# Reshaping a minibinder against YqfC

The starting design is an 81-residue minibinder that lays its second helix, a loop and its second strand against the sporulation protein YqfC from Agathobacter.

Target sequence: MKMQKVTDSFELPKDIVLGLPIVTAYGYNELTIENHKGILSFSDKAITVRAADSTIKISGSRLEIKEFTKDLIIIAGHLKGVIYEY

Starting design: MELELELEALGADDENAEEVAKEIAKEILKKFEKVKKKVKGDGEEAKKALDEFMVEALNIAFDFMIAGNVDSLKVKLKPKG

Predicted complex (target, then binder):
Amino acid sequence: MKMQKVTDSFELPKDIVLGLPIVTAYGYNELTIENHKGILSFSDKAITVRAADSTIKISGSRLEIKEFTKDLIIIAGHLKGVIYEY
Amino acid sequence: MELELELEALGADDENAEEVAKEIAKEILKKFEKVKKKVKGDGEEAKKALDEFMVEALNIAFDFMIAGNVDSLKVKLKPKG
């Protein structure tokens, strides 16, 4: 559960209100994660990303972090799986 | 083995992003000094230490970008062979 501060008096776009991670796969070689809260662990076979109320585990081979900003992580390599733990 | 740290400001308000980037680099280098002997070696232990340092460095960058409200920094850590 994510705590929201309630001062709501109008409709909000879903992606702004939820703050949930947004995971997008582009084929088998690139994965983007939006709304991340940092990284818990890294290796060329597995990356674990923190999210607001979950953990996202990415498995594969030759994994690398291609881009890292406040809001976005781009993971490249050979992707095998994405597992959510909450 | 050497590590290359790249911090790239993307977009407007380059002065604030540049100041935050300097703080990130300062803190990452400080952490690197503590582990550089370990990551210089060969084999599984050196690789694991490098992986753990990358996690630390990226989270340092994340924390500073959050605190500074900077969206536009791109952080790359690359091992150089």

Along the binder's helix, D51, M54 and V55 gather around target F42, while L58, F62 and M65 cover target F68. Binder N59 hydrogen-bonds to the backbone of target I39, and binder V75 pairs backbone to backbone with target F68. Salt bridges join binder K47 to target D44 and binder D71 to target K70.

All structures and binding outcomes here are computed predictions, not measurements.

## 1. D71->E and L73->A

The binder with D71->E and L73->A is predicted to bind less avidly than the starting design. The longer glutamate keeps the charge but loses the salt bridge to target K70, while position 73 only grazes the target either way. Binder V75 and N69 also lose their hydrogen bonds, suggesting that the loop and strand sit less snugly. Neither replacement is kept.

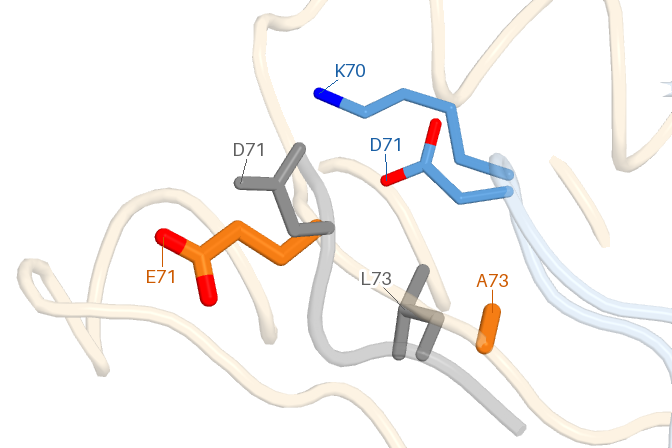
D71->E and L73->A near target K70 and D71, with old side chains gray, new ones orange and target residues blue. Throughout, dashed lines are the polar contacts of just the one model drawn; some don't hold up in repeat predictions, and the text doesn't count them.

## 2. V55->I and L73->Q

Following V55->I and L73->Q, predicted binding is reduced. Isoleucine trades target I39 for L40, and the glutamine finds no lasting partner. The binder shifts, gaining loop hydrogen bonds but losing the bridge to target D44. The extra methyl group may be responsible, though it is not tested alone. The starting design stays.

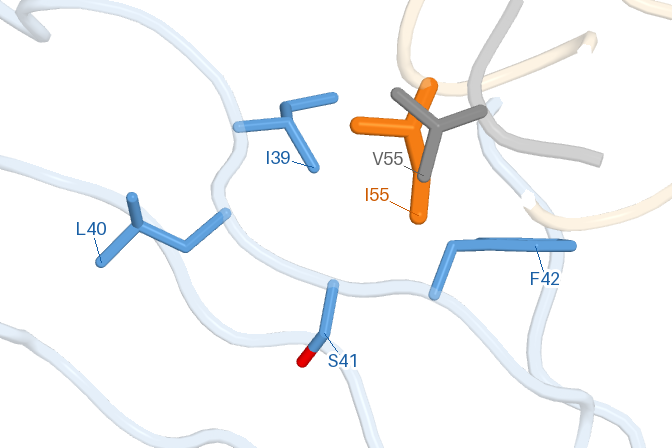
V55->I beside target I39, L40, S41 and F42.

## 3. D51->G and I66->K

Combining D51->G with I66->K is predicted to improve binding, and this becomes the working design. The contacts do not explain why: glycine largely lets go of target F42, lysine only brushes target K70, and the bridge to target D44 disappears. The one gain is binder V55 reaching target L40.

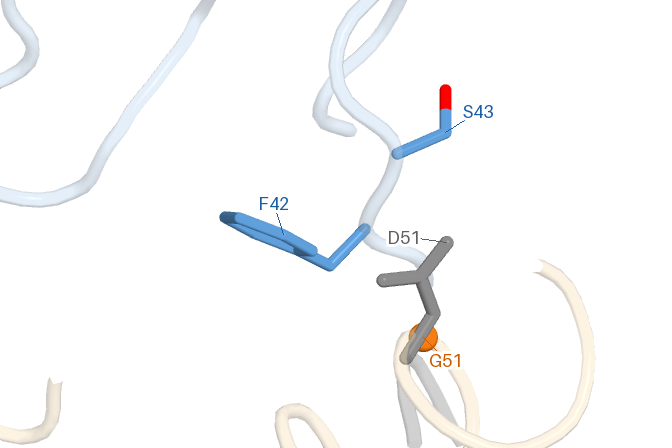
D51->G beside target F42 and S43.

## 4. K66->N and V75->L

With K66->N and V75->L, the modelled interaction is essentially unaffected, and the working design stands. Leucine preserves the hydrogen bond to target F68, as a main-chain bond allows. Asparagine settles against target K70, but binder F62 and D71 lose their hold on that lysine, so gains and losses may cancel.

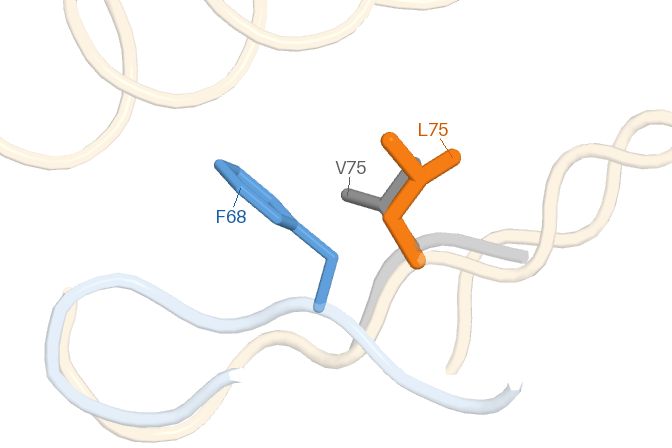
V75->L beside target F68.

## 5. N59->Q and K74->L

The binder carrying N59->Q and K74->L is expected to bind less avidly than the working design. Glutamine, one methylene longer, misses the hydrogen bond to the target I39 backbone. Leucine still lies against target E67 but cannot form the salt bridge that lysine makes in the working design. Either loss could outweigh a new bridge from binder K78 to target E64.

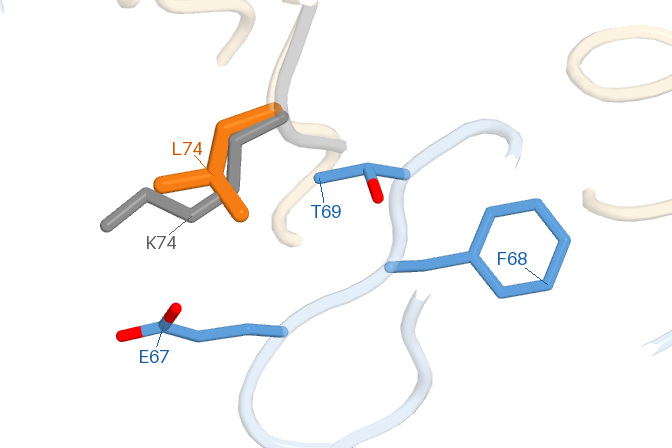
K74->L near target E67, F68 and T69, with the old binder laid onto the new pose.

## 6. G51->E and L73->Y

After G51->E and L73->Y, computed binding is sharply reduced. Glutamate reaches target F42 and S43 but brings its charge near target D44, while tyrosine stays peripheral. Binder K47 regains its bridge, K74 loses its own, and V55 leaves target L40. Charge repulsion is a tempting explanation, but this pair cannot establish it.

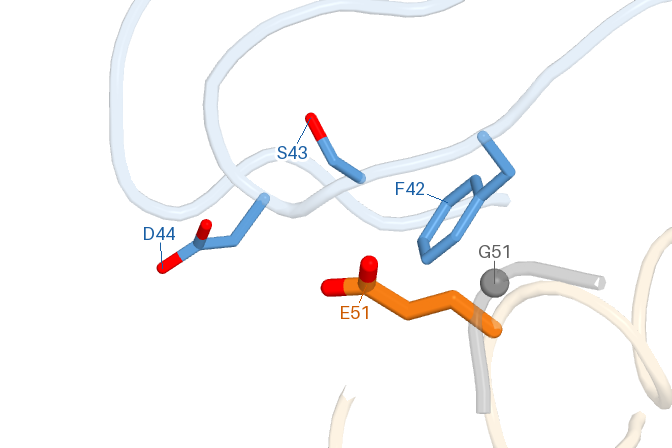
G51->E beside target F42, S43 and D44.

## 7. L58->H and P79->V

Together, L58->H and P79->V are expected to improve binding, and both are carried forward. Histidine retains the contacts with target I39 and F68 and adds I65. Valine makes no consistent target contact, but removing proline restores a backbone NH and may steady the binder's strand. Either could account for the gain.

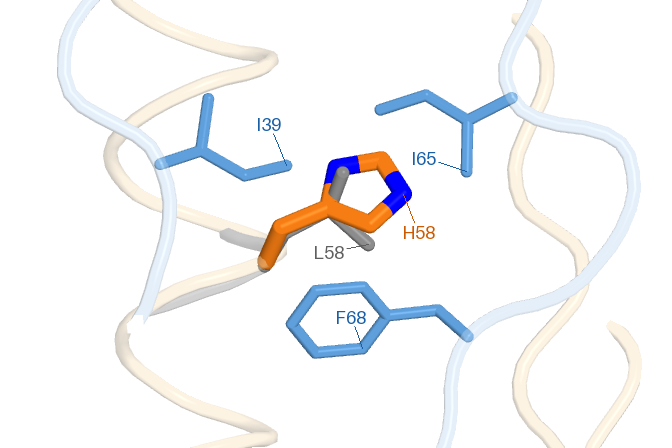
L58->H among target I39, I65 and F68.

## 8. N59->E and M65->Y

With N59->E and M65->Y, the predicted interaction suffers badly. No reliable placement emerges, so only the old contacts offer clues. Glutamate cannot donate a hydrogen bond to the target I39 backbone as asparagine can, and a rigid ring may fit poorly where methionine lies across target F68, T69 and K70.

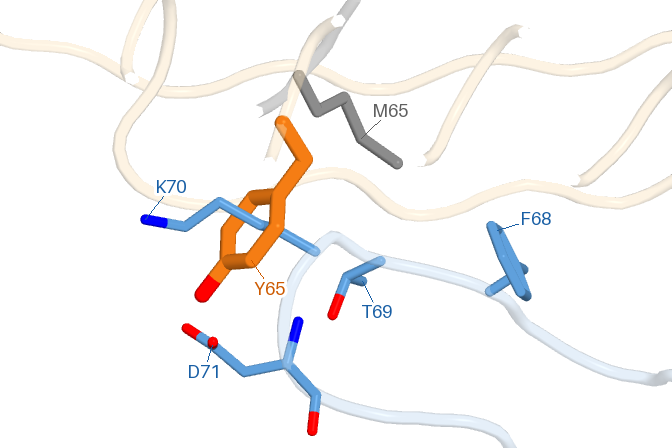
M65->Y near target F68, T69, K70 and D71, with the variant laid onto the earlier design's pose.

## 9. G51->D and H58->V

The binder with G51->D and H58->V is predicted to bind more avidly than the working design, and takes its place. The restored aspartate rests on target F42 and S43, and binder K47 again bridges to target D44. Valine still meets target I39 and F68, and binder A61 now reaches that ring as F62 leaves it. Perhaps the smaller side chain lets the helix settle closer.

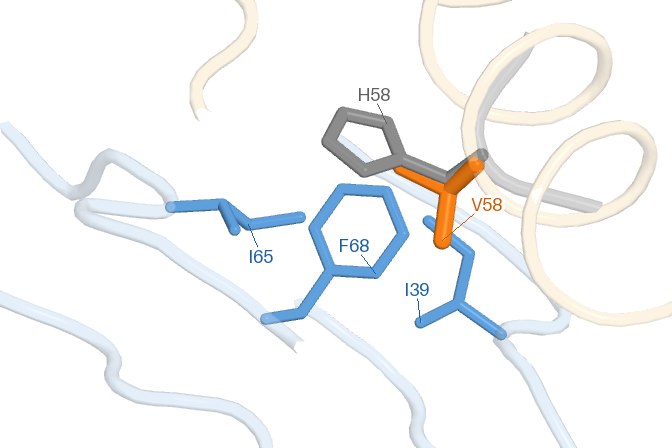
H58->V among target I39, I65 and F68.

## 10. F62->R and V70->L

Following F62->R and V70->L, expected binding falls steeply, and the complex cannot be modelled with confidence. Binder V70 was marginal, whereas F62 covered target H36, K37, G38 and K70. Swapping that ring for a positive charge near two lysines seems the likelier cause.

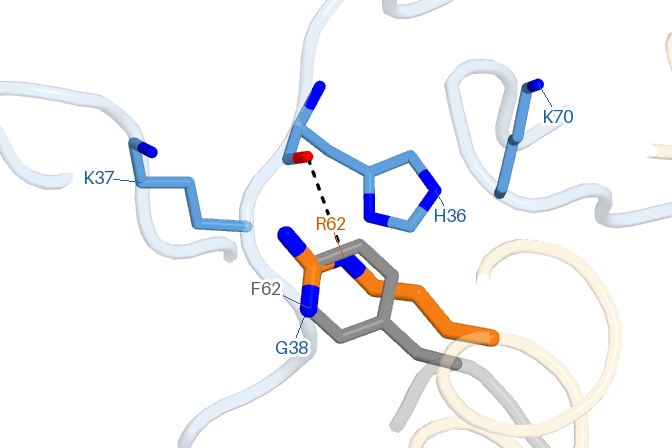
F62->R near target H36, K37, G38 and K70.

## 11. V55->W and L77->W

Introducing V55->W and L77->W is predicted to impair binding severely, leaving no trustworthy bound arrangement. Binder V55 nestled against target residues I39 to F42, where there may be little room for an indole. Binder L77 only skimmed target I65, but added bulk there could contribute too.

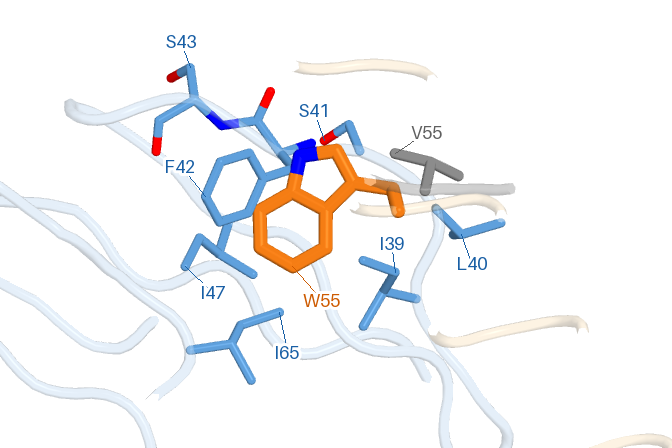
V55->W near target I39 to S43, I47 and I65, with the variant laid onto the earlier design's pose.

## 12. M65->Q and D71->L

The modelled interaction of the M65->Q and D71->L variant suffers greatly, and its position on the target is uncertain. Glutamine puts a polar amide where methionine covered target F68, and leucine cannot pair with the charge of target K70. Two neighbouring supports plausibly go at once.

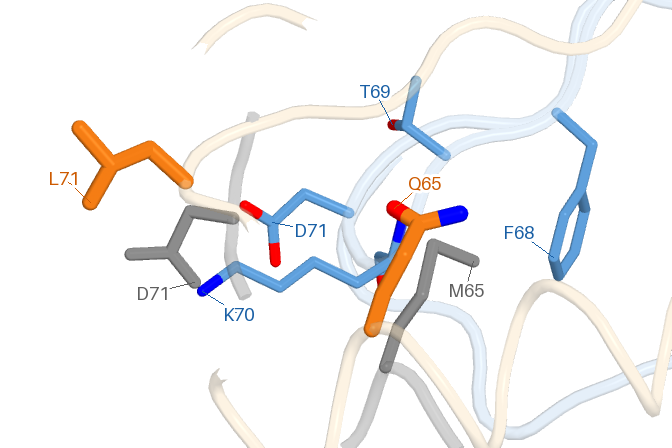
M65->Q and D71->L near target F68, T69, K70 and D71.

## 13. D51->Q and V58->L

The binder with D51->Q and V58->L is expected to bind far less avidly than the working design. Both positions keep their partners, but binder F62 returns to target F68 in place of A61, and binder K76 leaves target E67. This partly reverses step 9 and hints that leucine props the helix away, although glutamine may share the blame.

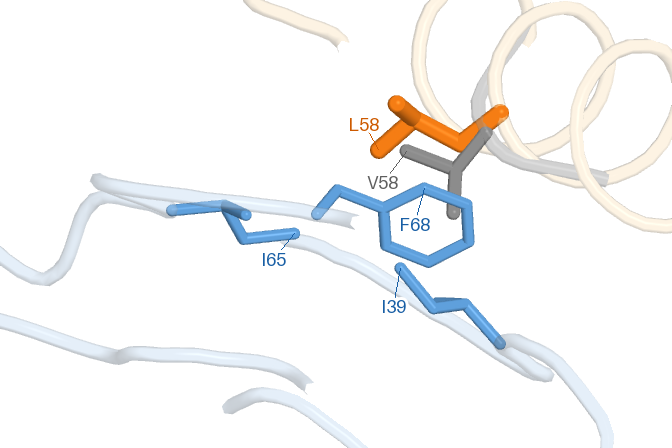
V58->L among target I39, I65 and F68.

## 14. L73->Y and K76->I

After L73->Y and K76->I, predicted binding is about the same, and neither is kept. Tyrosine remains at the rim, isoleucine loosens the contact with target E67, and binder D71 loses its bridge to target K70. Those contacts appear dispensable in this setting.

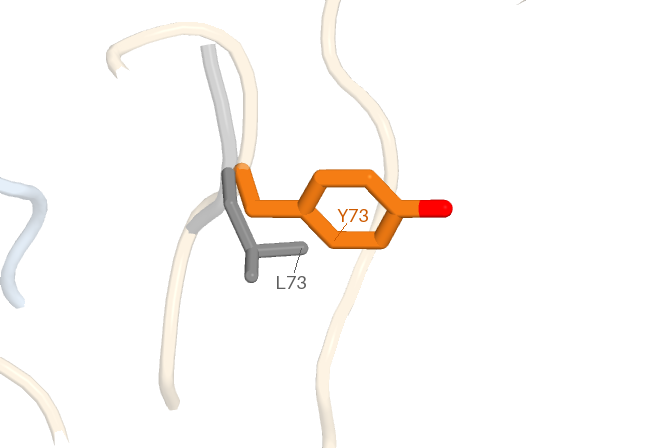
L73->Y, with no target residue close enough to be drawn.

## 15. K47->Y and F62->Y

Making K47->Y and F62->Y is expected to impair binding greatly. Binder Y47 gives up the bridge to target D44 and finds no substitute. Binder Y62 keeps target H36 and K37 but loses G38 and K70, perhaps because its hydroxyl displaces the ring. The two effects cannot be separated.

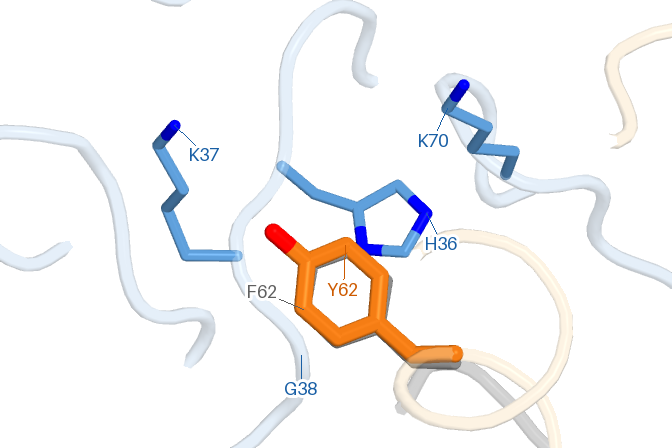
F62->Y near target H36, K37, G38 and K70.

## 16. D51->E and D71->N

With D51->E and D71->N, the computed interaction is little affected, so the working design stays. Asparagine exchanges the salt bridge to target K70 for a hydrogen bond and removes a like charge beside target D71. Glutamate again approaches target D44, so either that relief compensates or repulsion alone does not explain step 6.

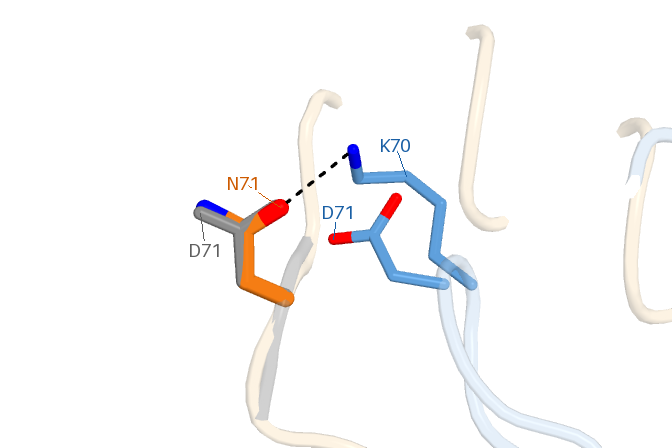
D71->N beside target K70 and D71.

## What the target wants

The best design comes from step 9 and is predicted to bind far better than the start. Its net replacements are L58->V, I66->K and P79->V.

Final design: MELELELEALGADDENAEEVAKEIAKEILKKFEKVKKKVKGDGEEAKKALDEFMVEAVNIAFDFMKAGNVDSLKVKLKVKG

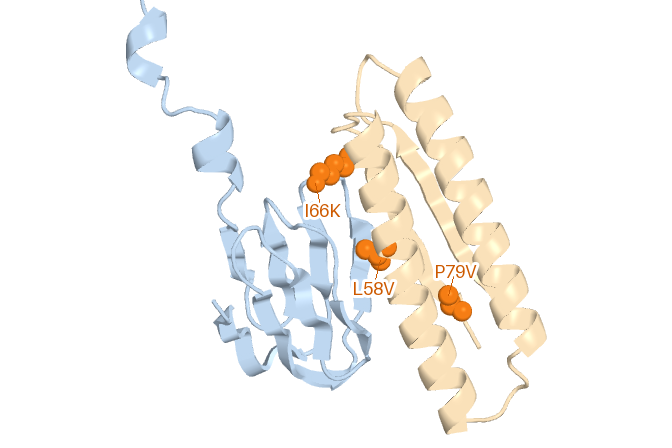
The whole final complex, with the target pale blue, the binder pale orange and side chains that differ from the start as orange spheres.

The predictions favor a helix fitted closely over target I39, F42 and F68. On the binder, that means compact valines at 55 and 58, a small A61, methionines at 54 and 65, and phenylalanine at 62 against the target's H36 to G38 loop. Binder N59 and the main chain of V75 add hydrogen bonds to the target backbone.

Around this core, the favored design sets binder K47, K74 and K78 against target D44, E67 and E64 respectively. Binder position 71 accepts aspartate or asparagine opposite target K70, while the preference at 51 seems to depend on the surrounding sequence.

Since every replacement comes paired with another, the cautions are inferences. The predictions lean against extra bulk at binder position 55, leucine at 58, longer side chains at 59, arginine or tyrosine at 62, and glutamine or tyrosine at 65.